# Side-chain replacements in a minibinder against a bacterial SH3 domain-containing protein

The target was a bacterial SH3 domain-containing protein: MRITTALVSHEISQPHPMRVDIGDRVVVGERDADWPAFVFVTGDAGSGRVPLRYLSRARPVAVVNTPYDTSELPTREGDVIEVVREDRASGWLWCRSLDGRQGWVPATSLVD

The starting minibinder was: PHMSRPERRAYYKRISERVEEIFRLMREGNNEEARKAIREFLRELNSGDRRLRIFLIELLRELQ

All structures and binding effects described here were predicted computationally, and none was measured in an experiment.

## S16V+E20Y

S16V+E20Y made predicted binding far weaker than that of the starting design, the initial template. In the binder's first helix, S16 had formed hydrogen bonds to target T5, and E20 to the backbone of target I3. The mutant could not be placed reliably on the target. Valine's lack of a hydroxyl may have mattered, but the two effects were not separated.

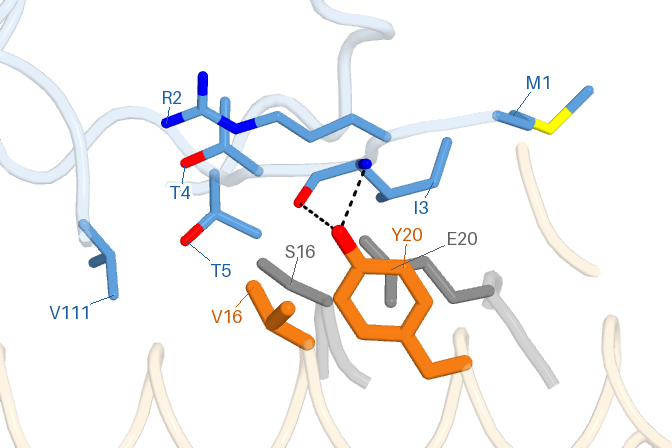
S16V+E20Y near target M1 to T5 and V111, with old side chains in gray, new ones in orange and target residues in blue. Only one of the repeated predictions is pictured each time, with dashes for its possible hydrogen bonds; the text goes by what most predictions agree on, which may be fewer bonds.

## M26R

With M26R, modelled binding deteriorated sharply relative to the template. Binder M26, in the first helix, had made no consistent contact with the target, so the contacts did not explain why the mutant lacked a well-defined binding mode.

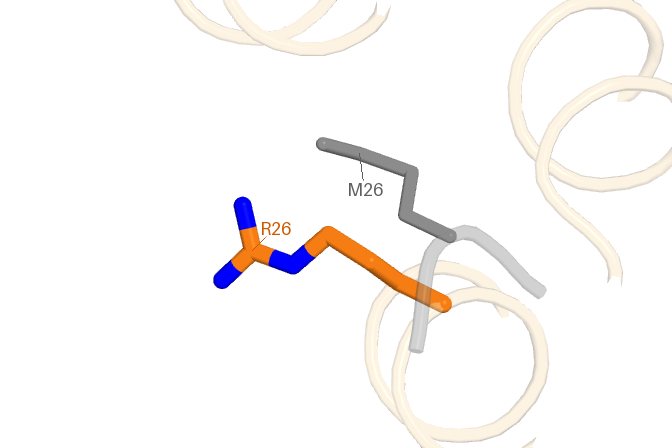
M26R, with no target residue close enough to be drawn.

## Y12G

As a variant of the template, Y12G was predicted to be a far weaker binder. Y12, in the binder's first helix, had rested against target T5, L7, E77 and G78 and formed a hydrogen bond to E77. No dependable complex emerged with glycine, probably because this broad contact surface was gone, although glycine can also destabilize a helix.

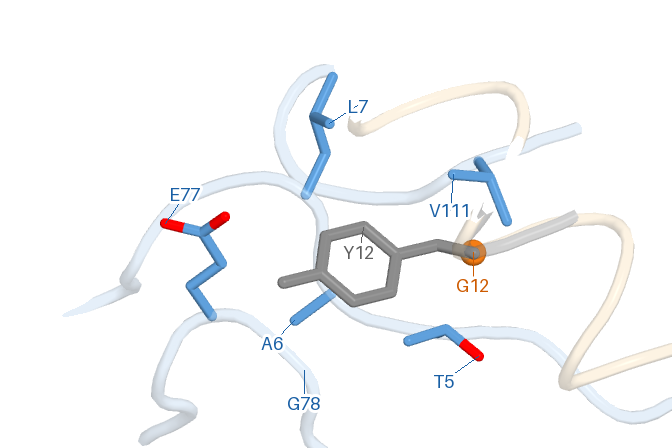
Y12G laid onto the template's pose, near target T5, L7, E77 and G78.

## E20T

Relative to the template, E20T made the design a much poorer binder in the prediction. Binder E20 had lain against target R2 and I3, and the mutant found no reliable placement. The shorter threonine may have been unable to keep the hydrogen bond to the backbone of target I3.

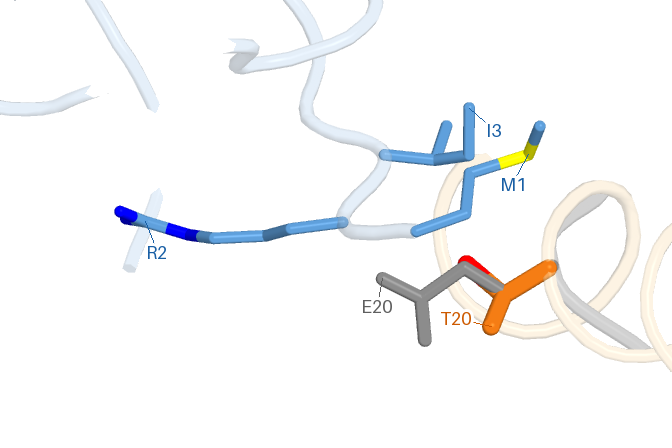
E20T near target M1, R2 and I3.

## Y12R+E20L

By the model's reckoning, Y12R+E20L was a weaker binder than the template. The binder adopted a different pose, with its R12 grazing target R59 and P60 and its L20 against target V27 and T42. Losing both the tyrosine ring and the glutamate's hydrogen bond plausibly left too little to hold it at the original site.

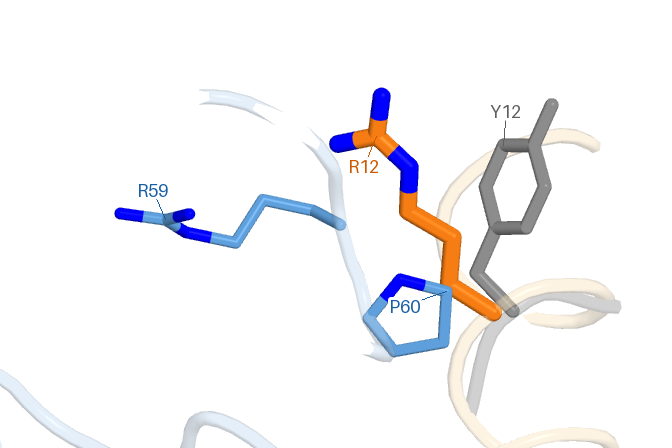
Y12R near target R59 and P60, with the old binder laid onto the new pose.

## R8Y

On this prediction, R8Y made binding far weaker. R8, in the binder's first helix, had formed a salt bridge with target E77. Uncharged tyrosine could not supply that pairing, which may explain why the mutant had no convincing bound arrangement.

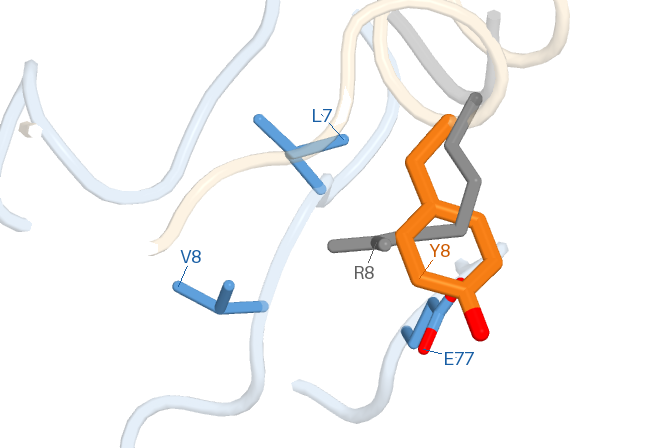
R8Y laid onto the template's pose, near target L7, V8 and E77.

## F23Y

F23Y made predicted binding stronger, and this mutant became the template. Like the phenylalanine before it, this first-helix tyrosine lay against target M1 and I3, while binder V19 lost its contact with target V80. The replacement kept the aromatic ring and added a hydroxyl, but no new contact accounted for the gain.

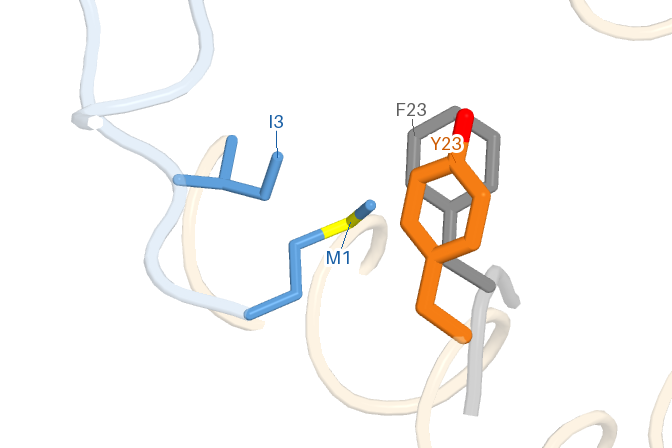
F23Y near target M1 and I3.

## R8K

With R8K, computed binding remained about the same as the template's, and the replacement was not kept. Lysine preserved the salt bridge and lay against target E77, and binder V19 regained target V80. Taken with R8Y, this suggested that positive charge mattered more here than the particular shape of arginine.

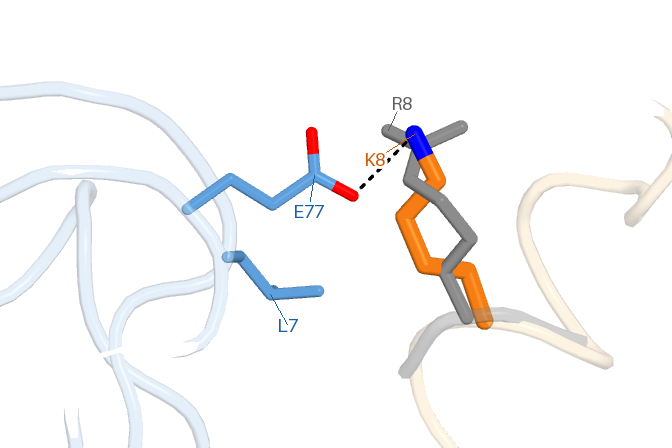
R8K near target L7 and E77.

## R51E

As a variant of the template, R51E was predicted to bind far more weakly. R51, in the binder's third helix, had formed a salt bridge with target D79 despite lying near the like-charged target R76. The mutant could not be positioned with confidence. Replacing attraction to target D79 with repulsion presumably outweighed any benefit near target R76.

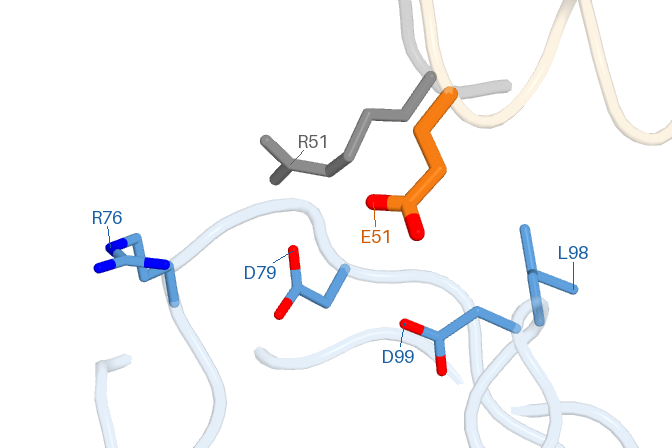
R51E near target R76, D79, L98 and D99.

## I15V

Relative to the template, I15V made the design a better predicted binder, and it was carried forward. Both isoleucine and the smaller valine only brushed target T5 and V80 from the first helix. Target V80 gained a contact with binder V19 and lost one with binder L52. The helices may have settled differently, but the contacts gave no clear explanation.

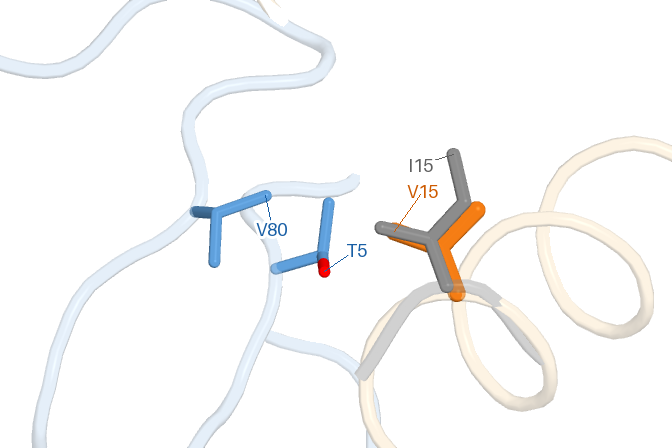
I15V near target T5 and V80.

## R51F

By the model's reckoning, R51F was a weaker binder than the template. The salt bridge to target D79 disappeared, and phenylalanine made no lasting contact in its place. The penalty was milder than that of R51E on the earlier template, consistent with removal of the charge costing less than its reversal.

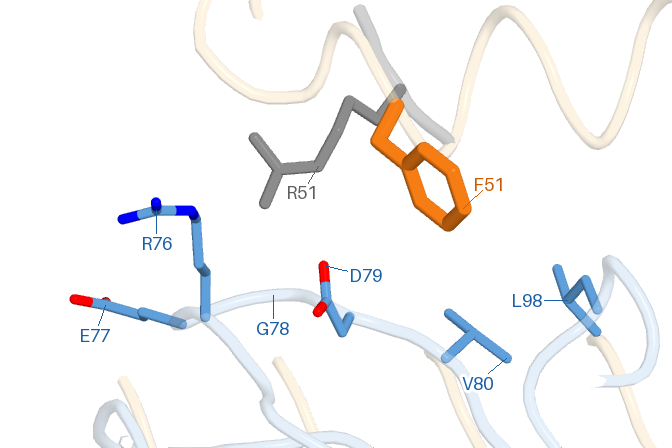
R51F near target R76 to V80 and L98.

## A10E+F55Y

On this prediction, A10E+F55Y made binding far stronger, and both replacements entered the template. In the binder's third helix, F55 had contacted target L98, whereas Y55 reached both V80 and L98 of the target. Binder position 10, in the first helix, had no consistent target contact before or after. Wider coverage of the hydrophobic patch was a plausible cause, but neither replacement was tested alone, so neither could take the credit.

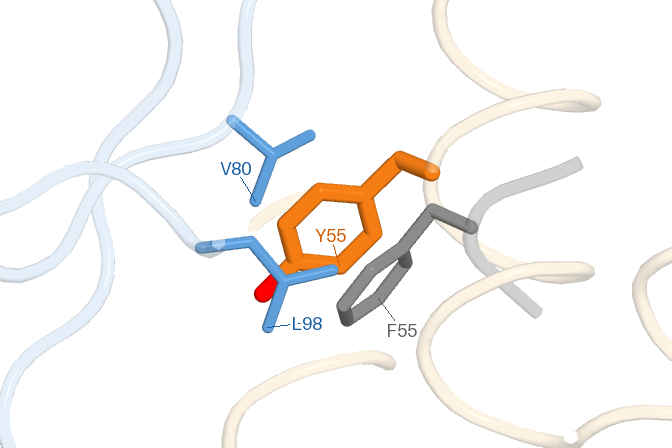
F55Y near target V80 and L98.

## Y23L+Y55S

Y23L+Y55S made predicted binding weaker. Binder L23 still lay against target M1 and I3, but the small S55 lost target V80 and only skimmed target L98. Binder R9 gained a contact with target V111, and binder Y12 a backbone hydrogen bond to target T5, without making up the deficit. Loss of aromatic surface probably contributed, though the share of each position was unknown.

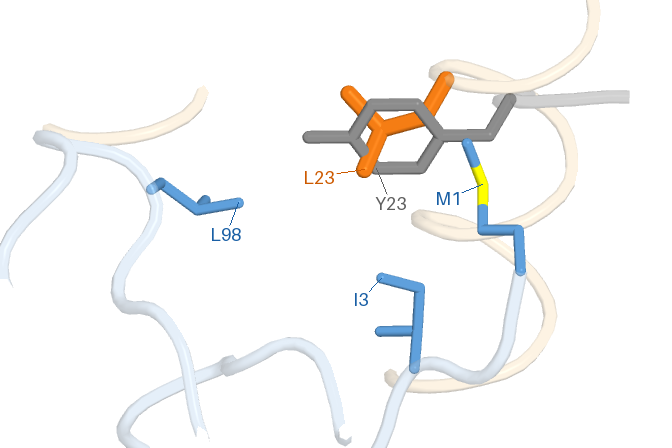
Y23L near target M1, I3 and L98.

## E62F

With E62F, modelled binding was essentially unchanged, and the template was retained. E62, near the end of the binder's third helix, had made only marginal contact with target L98, and phenylalanine made none that persisted. The position appeared too peripheral to benefit from a hydrophobic ring.

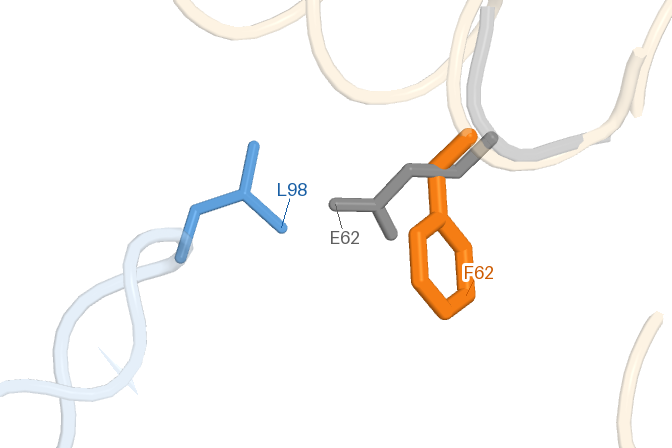
E62F near target L98.

## L59K

As a variant of the template, L59K was predicted to be a far weaker binder. L59, in the binder's third helix, had lightly touched target L98, whereas lysine had no stable target contact. Binder R51 no longer rested against target R76, nor binder Y55 against target V80, although binder Y12 gained a backbone hydrogen bond to target T5. The leucine may have helped to position its neighbours.

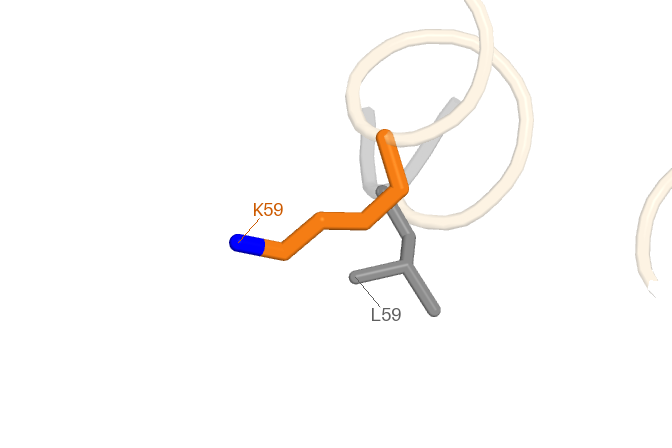
L59K with the old binder laid onto the new pose and no target residue close enough to be drawn.

## L59E

Relative to the template, L59E made the design a much poorer binder in the prediction. The light contact with target L98 vanished, and binder Y55 again lost target V80. New interactions of binder Y12 with target T5 and binder L52 with target V80 did not compensate. Since both charges were costly, the likely cause was the loss of a hydrophobic side chain supporting the interface.

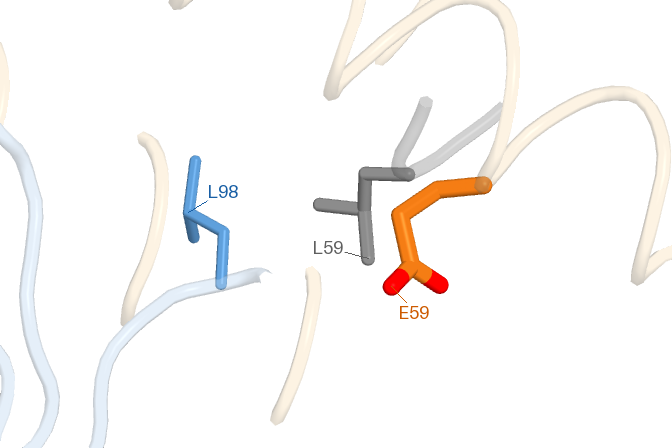
L59E near target L98.

## The final design and the target's preferences

The best design carried A10E+I15V+F23Y+F55Y: PHMSRPERREYYKRVSERVEEIYRLMREGNNEEARKAIREFLRELNSGDRRLRIYLIELLRELQ

It was predicted to bind far more strongly than the starting design, and its interface was modelled with confidence.

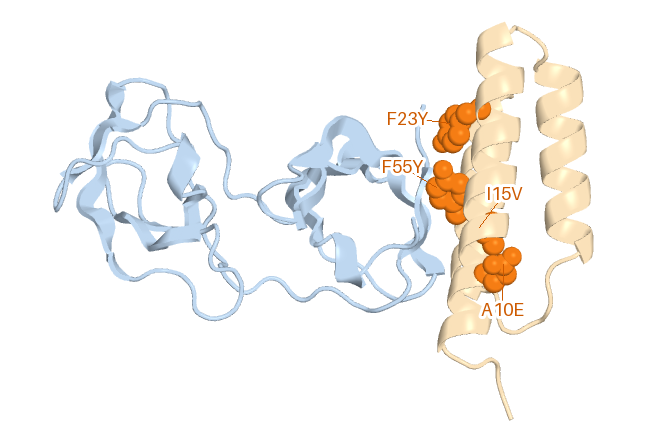
The final complex, with the target in pale blue, the binder in pale orange and the side chains changed by A10E+I15V+F23Y+F55Y as orange spheres.

The predictions favored a first helix running along the target's N-terminal residues. This helix did best with arginine or lysine at position 8 facing target E77, tyrosine at 12 across target T5, L7, E77 and G78, and tyrosine at 23 against target M1 and I3. Binder S16 and E20 supplied hydrogen bonds to the target's strand backbone, binder V19 covered target I3 and V80, and valine was preferred to isoleucine at binder position 15.

In the third helix, the predictions favored arginine at 51 opposite target D79, leucine at 59, and tyrosine at 55 over target V80 and L98, the last introduced only together with A10E. They disfavored removing either salt bridge, replacing binder Y12 or E20, and giving up the rings at binder positions 23 and 55 together. They also disfavored arginine at binder position 26 and either charge at 59, even though those positions made little or no direct contact with the target.